The target is guanylate kinase from Actinomycetota, an enzyme that phosphorylates GMP to GDP. The sequence used here may cover just one domain.

Target sequence: MSAEPLVVVLIGPGGVGKGTIARKLVERDGHLWLSRSWTTRPRRSTEDGSEYHFVERTQFESAIDEDQFLEWAEFHGNLYGTPTPQAPEDSDVLLEIEVQGAEQILQKTPDAVVILILAPSMADLEERLRSRGDQEDHVAMRLSSTPRELAKGRELASYVVVNDELERASGEIISILEGLRLRRRNPPEKD

Starting binder, a 63-residue miniprotein: MEKKYKVVLQDSKGKWEFLEAPKKKIKEIYEKYNPKYFAMFDEDFEPLYASKNNKEELFKLLE

In silico complex, binder last:
Amino acid sequence: MSAEPLVVVLIGPGGVGKGTIARKLVERDGHLWLSRSWTTRPRRSTEDGSEYHFVERTQFESAIDEDQFLEWAEFHGNLYGTPTPQAPEDSDVLLEIEVQGAEQILQKTPDAVVILILAPSMADLEERLRSRGDQEDHVAMRLSSTPRELAKGRELASYVVVNDELERASGEIISILEGLRLRRRNPPEKD
Amino acid sequence: MEKKYKVVLQDSKGKWEFLEAPKKKIKEIYEKYNPKYFAMFDEDFEPLYASKNNKEELFKLLE
């Protein structure tokens, strides 16, 4: 017995904590399977490899030619893409991606649930980006894309969640998902 | 009909607001919310203004 799996898409500006939220959701919600994106960006020395499938550009391009992605985009000179999910049976799919990718997902899967993650303030977001020791030009580049990401993200999002505290924000999202799963089993009344 | 602009702001109490409004209403919105952050976009999401409290610059654009 299976309804179609939920496709849950987390979007939000860089520095907002999407990845940390995504990992927490998978820990707390046994029905979620996190799709790990491909990227041609070099792995940072601080990354353990769980954040992405890090691949060569030629490998990525071959996968494009073989239609292996639900969405892909170029971002700051690197490619990012969401592979067609290989989720376990009865799993809902969690995607952590950029706004461009979310738009592509919605074109193919109009029922996808898009959740926009917000920082408590722009000042807080800026502080988070700077506290990691990134060079000023890198921080400036991330901040320059934030306004469009917020505006476009809101247009695509079904839900908006402020990441003020990880446990609280994650709990809010889990409640959203439980409500959606209940609706799939007990559809709401007609108009 | 009047062209509408998209607005992303965070009000003085830290609440995020996402609005659409015609150009003539933007000054009123800014003054109503007294925002910590304010950004304005056209219908294609191109930023026309994005600043951390540069009211003077925004109001010049609206003239």
């Amino acid at each position: 017995m299976s309804a179609e799996p939920l496709v849950v898409v987390l979007i939000g500006p860089g520095g907002v904590g999407k990845g940390t939220i995504a990992r927490k959701l998978v820990e707390r919600d046994g029905h979620l399977w996190l799709s790990r994106s491909w990227t041609t960006r070099p792995r940072r020395s601080t990354e353990d490899g769980s954040e992405y499938h890090f691949v060569e550009r030629t490998q990525f391009e071959s996968a494009i030619d073989e239609d292996q992605f639900l969405e892909w985009a170029e971002f700051h000179g690197n490619l990012y893409g969401t592979p067609t999910p290989q989720a376990p049976e009865d799993s809902d799919v969690l995607l952590e991606i950029e706004v461009q990718g979310a738009e592509q997902i919605l074109q193919k899967t109009p029922d996808a649930v898009v959740i926009l993650i917000l920082a408590p303030s722009m000042a807080d977001l800026e502080e988070r980006l700077r506290s990691r020791g990134d060079q000023e030009d890198h921080v400036a580049m991330r901040l320059s894309s934030t306004p469009r990401e917020l505006a476009k993200g809101r247009e695509l999002a079904s839900y908006v969640v402020v990441n003020d505290e990880l446990e609280r924000a994650s709990g809010e999202i889990i409640s959203i998902l439980e409500g959606l799963r209940l609706r799939r089993r007990n559809p709401p009344e007609k108009d | 009909m009047e062209k509408k602009y998209k607005v992303v702001l965070q009000d003085s109490k830290g609440k995020w607001e996402f609005l659409e409004a015609p150009k003539k209403k933007i000054k009123e919105i800014y003054e109503k919310y007294n925002p910590k952050y304010f950004a304005m976009f056209d219908e294609d999401f191109e930023p026309l203004y994005a600043s951390k409290n540069n009211k003077e610059e925004l109001f010049k654009l609206l003239e």

The site spans strand, loop and helix on the target. Its nonpolar residues include L118, M122, P147, L150 and A151, with the charged E126, R148, K152, R154 and E155 alongside. All structures and binding effects described here are computed, and none has been measured. Each mutant is built from, and compared with, the best binder so far, called the parent.

## Mutant 1: strand 2 and a loop

F18->S, F45->I and E46->Y together are predicted to destabilize the complex. In the parent, F18 rests on the target's L118, L150 and R154, F45 lies against its A151, K152 and E155, and E46 forms a salt bridge with its R148. The mutant cannot be placed reliably, but losing both phenyl rings and a charge pair is a plausible cause.

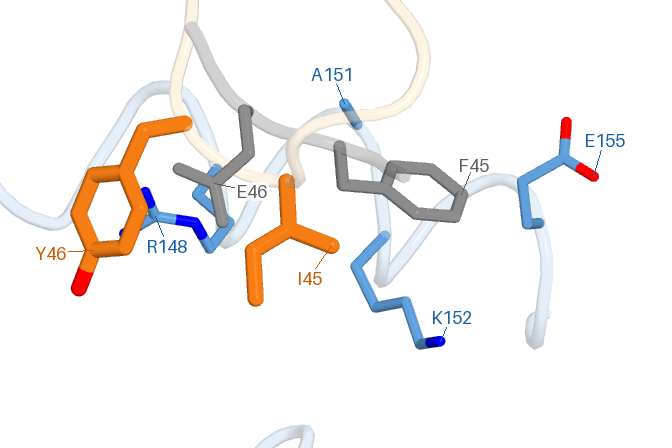
F45->I and E46->Y overlaid on the parent's pose near target R148, A151, K152 and E155, with old side chains gray, new ones orange and target residues blue. These views use one predicted model apiece and draw its polar contacts as dashes; the text follows the consensus of the predictions, so the two can differ.

## Mutant 2: mostly polar positions

With Q10->L, G14->E, E20->Q and E46->D, predicted binding is weaker and the binder's position uncertain. Leucine cannot reproduce the hydrogen bond from Q10 to the backbone of target P120, and the shorter aspartate may not reach target R148. Removing the charge of E20, which sits near the target's like-charged E155, does not rescue the combination.

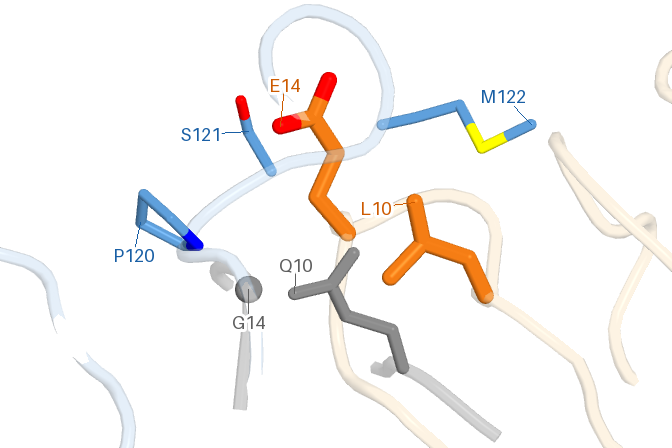
Q10->L and G14->E beside target P120, S121 and M122.

## Mutant 3: the strand 2 aromatics

The pair W16->Q and F18->W is predicted to be deleterious. The parent's W16 touches target L118, S121, M122 and L150 and hydrogen-bonds to the backbone of A119. No dependable pose emerges, perhaps because glutamine covers less surface or tryptophan crowds position 18.

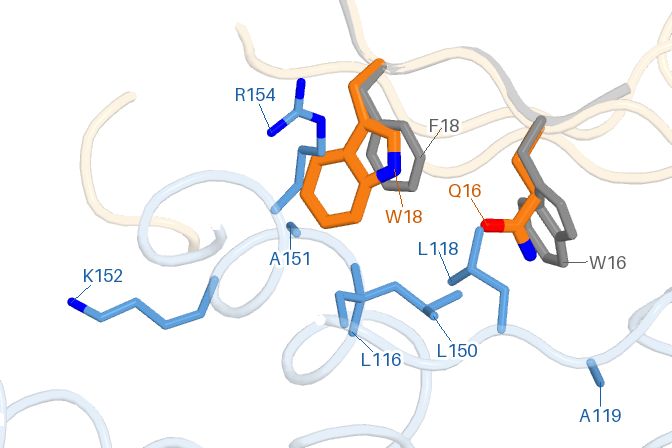
W16->Q and F18->W on the parent's pose, near target L118, A119, L150 and R154.

## Mutant 4: strands 1, 3 and 4

Q10->E, A39->M and A50->G are predicted to be neutral as a set. E10 stays against target S121 but hydrogen-bonds to the backbone of M122 instead of P120. The binder's M39 gains contact with target P147 while G50 gives it up, so these changes may cancel. The parent is kept.

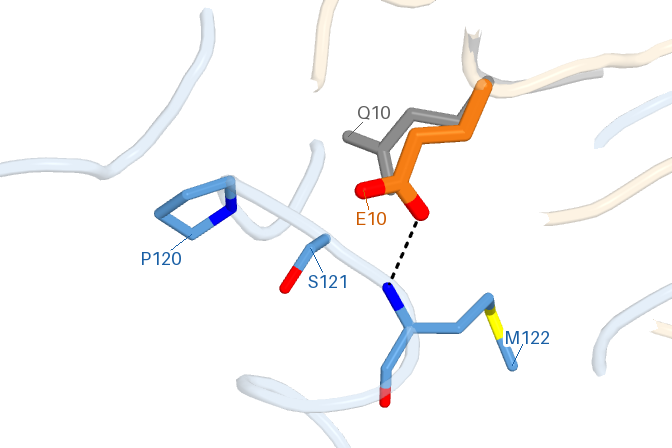
Q10->E beside target P120, S121 and M122.

## Mutant 5: across the sheet

Predicted binding is much weaker with Q10->L, F18->S, Y37->F and K52->H. The binding mode is unresolved, though the chemistry suggests several costs: Q10 loses its hydrogen-bonding amide, F18 its ring, and K52 the dependable charge that paired with target E126.

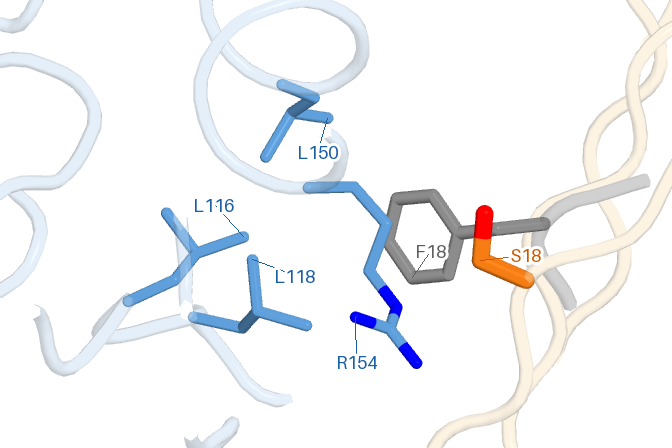
F18->S near target L116, L118, L150 and R154.

## Mutant 6: positions 10 and 37

Q10->R with Y37->N is predicted to destabilize the complex greatly. The parent's Y37 leans on target M122, a nonpolar partner poorly suited to a small amide, and arginine may be too long for the place Q10 fills by target P120. Without a trustworthy pose, both explanations remain guesses.

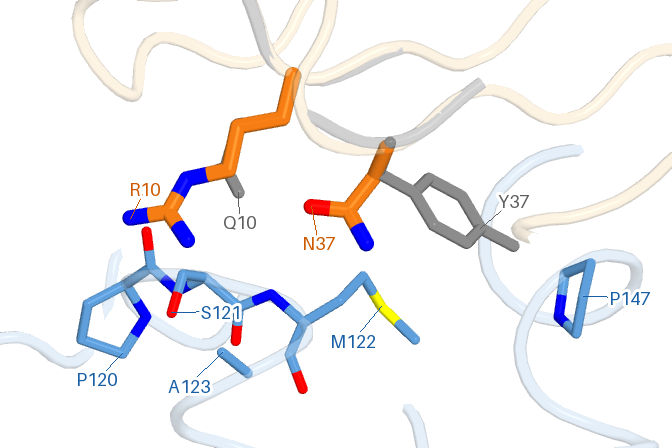
Q10->R and Y37->N on the parent's pose, near target P120, S121, M122 and P147.

## Mutant 7: added hydroxyls

Combining F41->Y and A50->S gives weaker predicted binding. Both parent residues touch target P147, and F41 also meets R148 and A151. The mutant's placement is unclear, but burying hydroxyls without hydrogen-bond partners could be costly here.

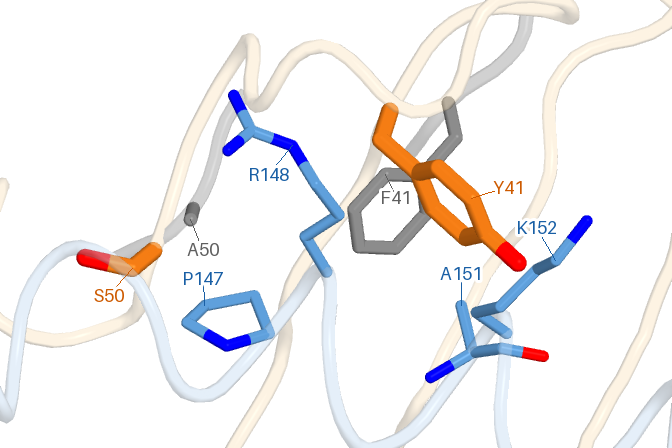
F41->Y and A50->S near target P147, R148 and A151.

## Mutant 8: strands 3 and 4 and a loop

Y37->W, E46->K and A50->H are predicted to stabilize the complex, and this mutant becomes the parent. The larger W37 keeps contact with target M122 and extends to P147, which H50 touches as alanine did. The binder loses its salt bridges from position 46 to target R148 and from K52 to target E126. Broader nonpolar contact may outweigh those losses, since exposed charge pairs often contribute little.

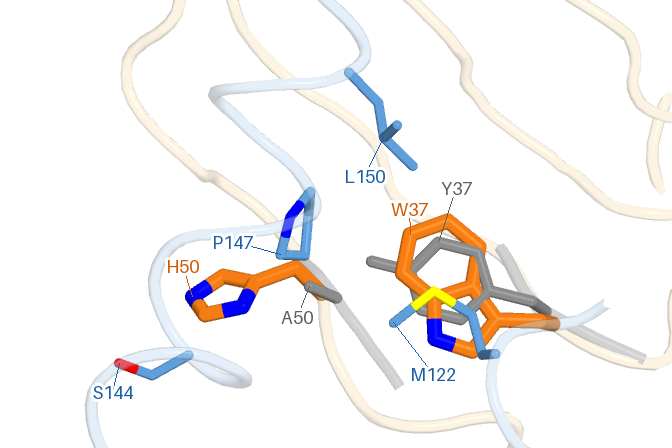
Y37->W and A50->H near target M122, P147 and L150.

## Mutant 9: positions 18, 39 and 45

F18->T, A39->V and F45->N are predicted to be strongly deleterious, and no reliable pose is found. Small polar groups replace the rings that covered target L118 and L150 and the helix face around A151. That probably matters more than the change at A39, which only grazed target P147.

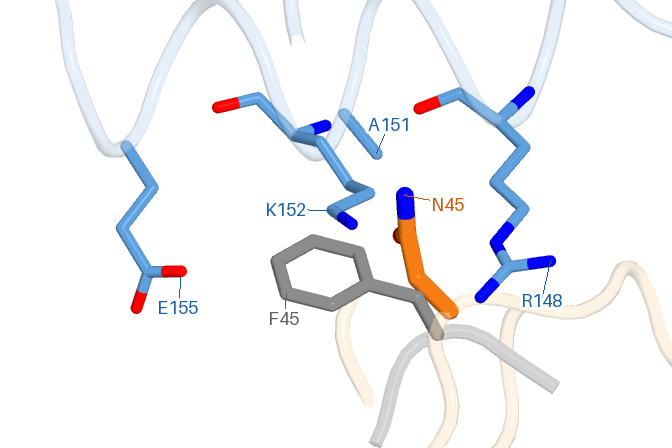
F45->N on the parent's pose, near target R148, A151, K152 and E155.

## Mutant 10: positions 41 and 47

With F41->L and P47->V, predicted binding is much stronger, and both mutations are carried forward. L41 keeps the phenylalanine's contacts with target P147, R148 and A151. V47 reaches target P147 and R148, where proline made no lasting contact. The binder's W37 now also meets target L150, and its A39 settles against P147, suggesting a closer fit against the helix.

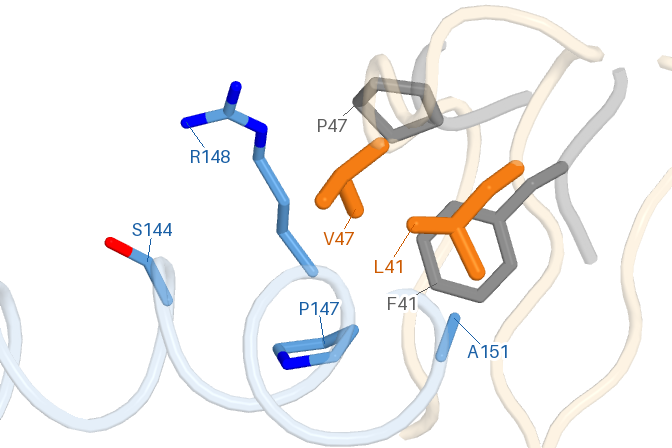
F41->L and P47->V near target P147, R148 and A151.

## Mutant 11: positions 18 and 45

F18->E plus F45->L is predicted to destabilize the complex severely. Glutamate might pair with target R154, but it would also bring charge next to L118 and L150, while leucine offers the target helix less surface than F45. The modelled pose is too uncertain to test either idea.

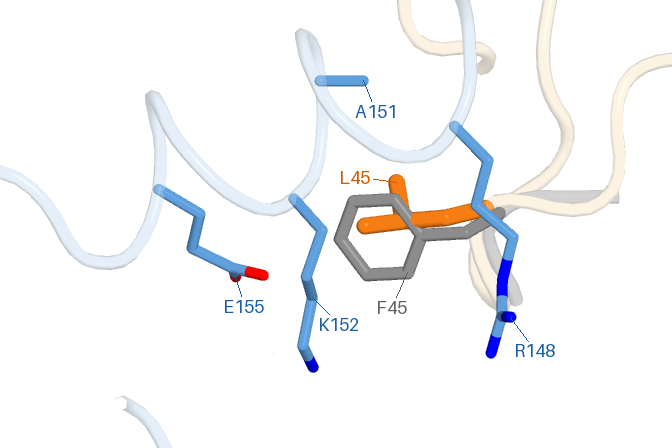
F45->L on the parent's pose, near target R148, A151, K152 and E155.

## Mutant 12: strands and helices

E20->K, K24->S, K52->Y and L61->F are predicted to be beneficial, giving a new parent. Positions 20 and 52 had no stable target contacts beforehand. Now K20 forms a salt bridge with target E155, and Y52 lies against target M122 and A123 while hydrogen-bonding to E126. These are the likely contributors, as S24 and F61, in the binder's helices, do not engage the target.

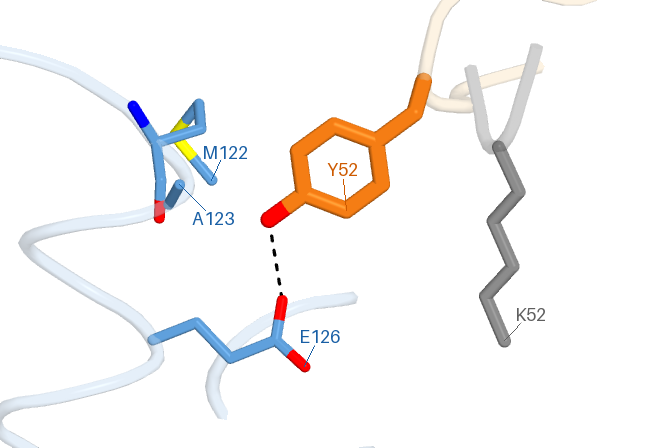
K52->Y beside target M122, A123 and E126.

## Mutant 13: strands 1 to 3

Predicted binding is far weaker for K6->N, F18->L, W37->N and L41->Q. Asparagine cannot keep the salt bridge from K6 to target E155, and polar amides replace the nonpolar side chains on either flank of target P147. With no convincing pose and so many changes, the effect of L18 cannot be separated out.

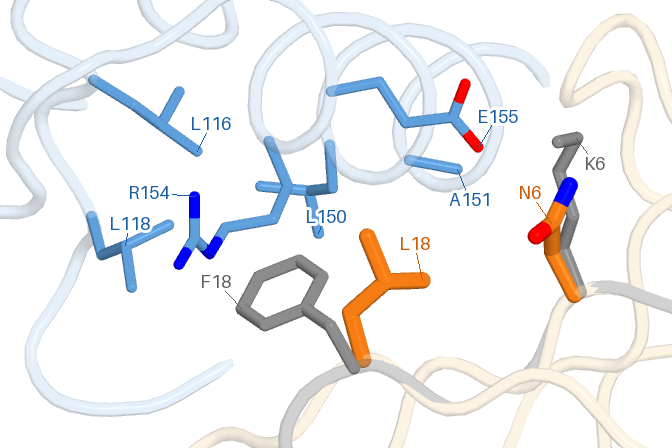
F18->L and K6->N on the parent's pose, near target L118, L150, R154 and E155.

## Mutant 14: positions 20, 37 and 47

K20->E, W37->Y and V47->I are predicted to be deleterious. E20 faces target E155 with a like charge where lysine made a salt bridge, and Y37 retains target M122 but loses P147 and L150. I47 adds a contact with target S145, apparently too little to compensate. This result supports lysine at 20 and tryptophan at 37 without isolating either.

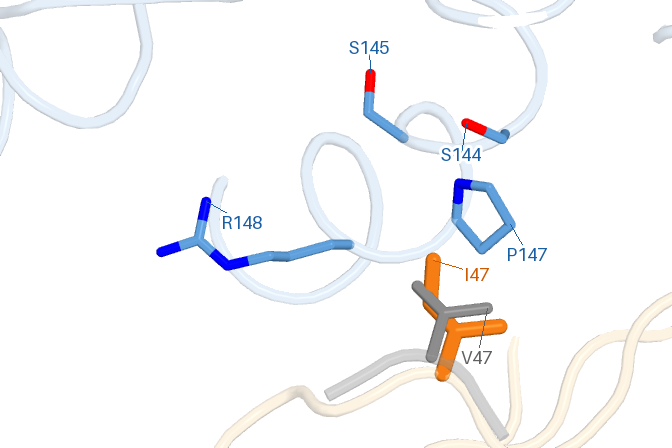
V47->I near target S145, P147 and R148.

## Mutant 15: positions 6, 10, 18 and 41

The set K6->R, Q10->E, F18->R and L41->F is predicted to destabilize the complex markedly, leaving the binder's placement in doubt. R18 would put a positive charge beside target R154 and L118, and F41 reverses part of mutant 10. R6 keeps the charge needed for target E155, and E10 appeared in the neutral mutant 4, so these two seem less likely causes.

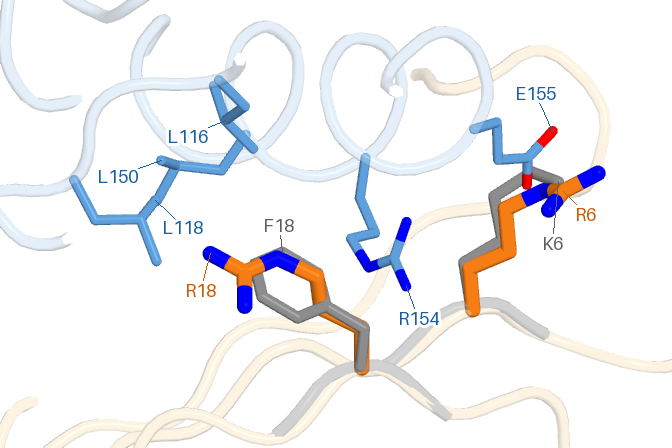
F18->R and K6->R on the parent's pose, near target L118, L150, R154 and E155.

## Mutant 16: strand 3

W37->E and L41->P make predicted binding much weaker. No pose can be trusted, but glutamate is a poor match for target M122, P147 and L150. Proline, which lacks a backbone NH, may distort the strand that held L41 against the target helix.

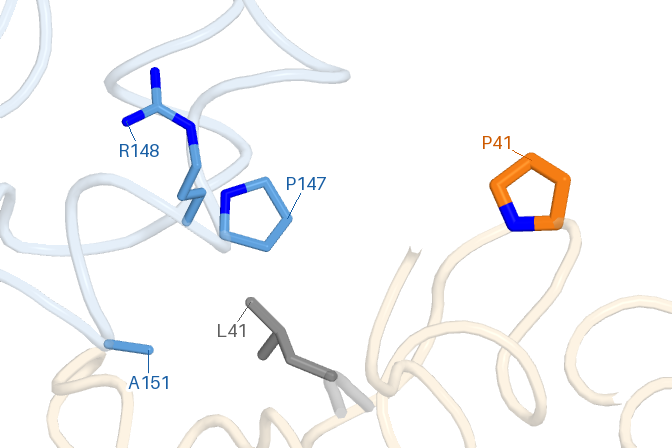
L41->P on the parent's pose, near target P147, R148 and A151.

## Mutant 17: positions 8, 18 and 47

V8->I, F18->D and V47->A are predicted to be highly deleterious. D18 forms a salt bridge with target R154 but loses the ring's contacts with L118 and L150. I8 keeps target A151 but loses L150, A47 no longer reaches target R148, and the salt bridge from K20 to target E155 disappears. The new charge pair seems a poor exchange for so much packing.

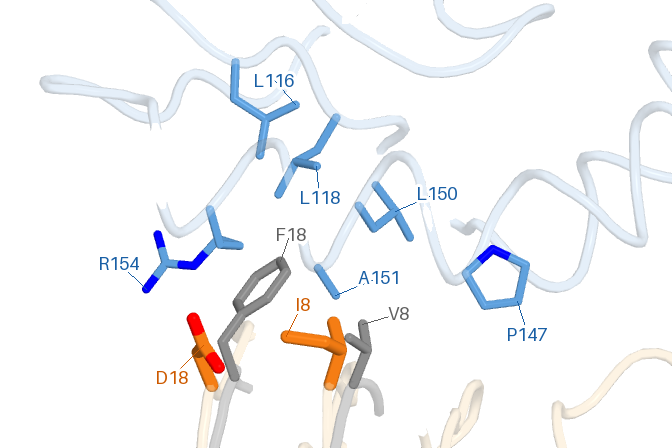
F18->D and V8->I near target L118, L150, A151 and R154.

## What the target wants

The best design is mutant 12, which also carries the mutations of mutants 8 and 10. Its interface is confidently modelled, and its predicted binding is much stronger than the starting binder's.

Final binder: MEKKYKVVLQDSKGKWEFLKAPKSKIKEIYEKYNPKWFAMLDEDFKVLYHSYNNKEELFKFLE

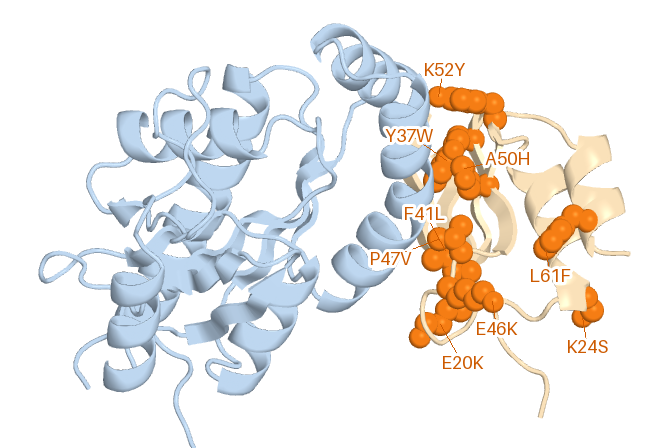
The final complex, with the target pale blue, the binder pale orange and side chains that differ from the start as orange spheres.

The predictions favor a largely nonpolar binder face. Aromatic W16 and F18, assisted by V8, cover the target's L118 and L150 patch, and W37 spans its M122, P147 and L150. Aliphatic A39, L41 and V47 join H50 around target P147, while F45 lies along the helix from R148 to E155.

Around that core, the predictions favor positive K6 and K20 facing target E155, a hydrogen-bonding Q10 at the backbone of target P120 and M122, and Y52, which combines packing with a hydrogen bond to target E126.

They disfavor small polar or charged residues at binder positions 18 and 37, polar residues or proline at 41, an acid at 20, and loss of the ring at 16 or 45. Every mutant that replaced F18 fared worse. Because mutations always came in groups, however, each single-position preference remains an inference.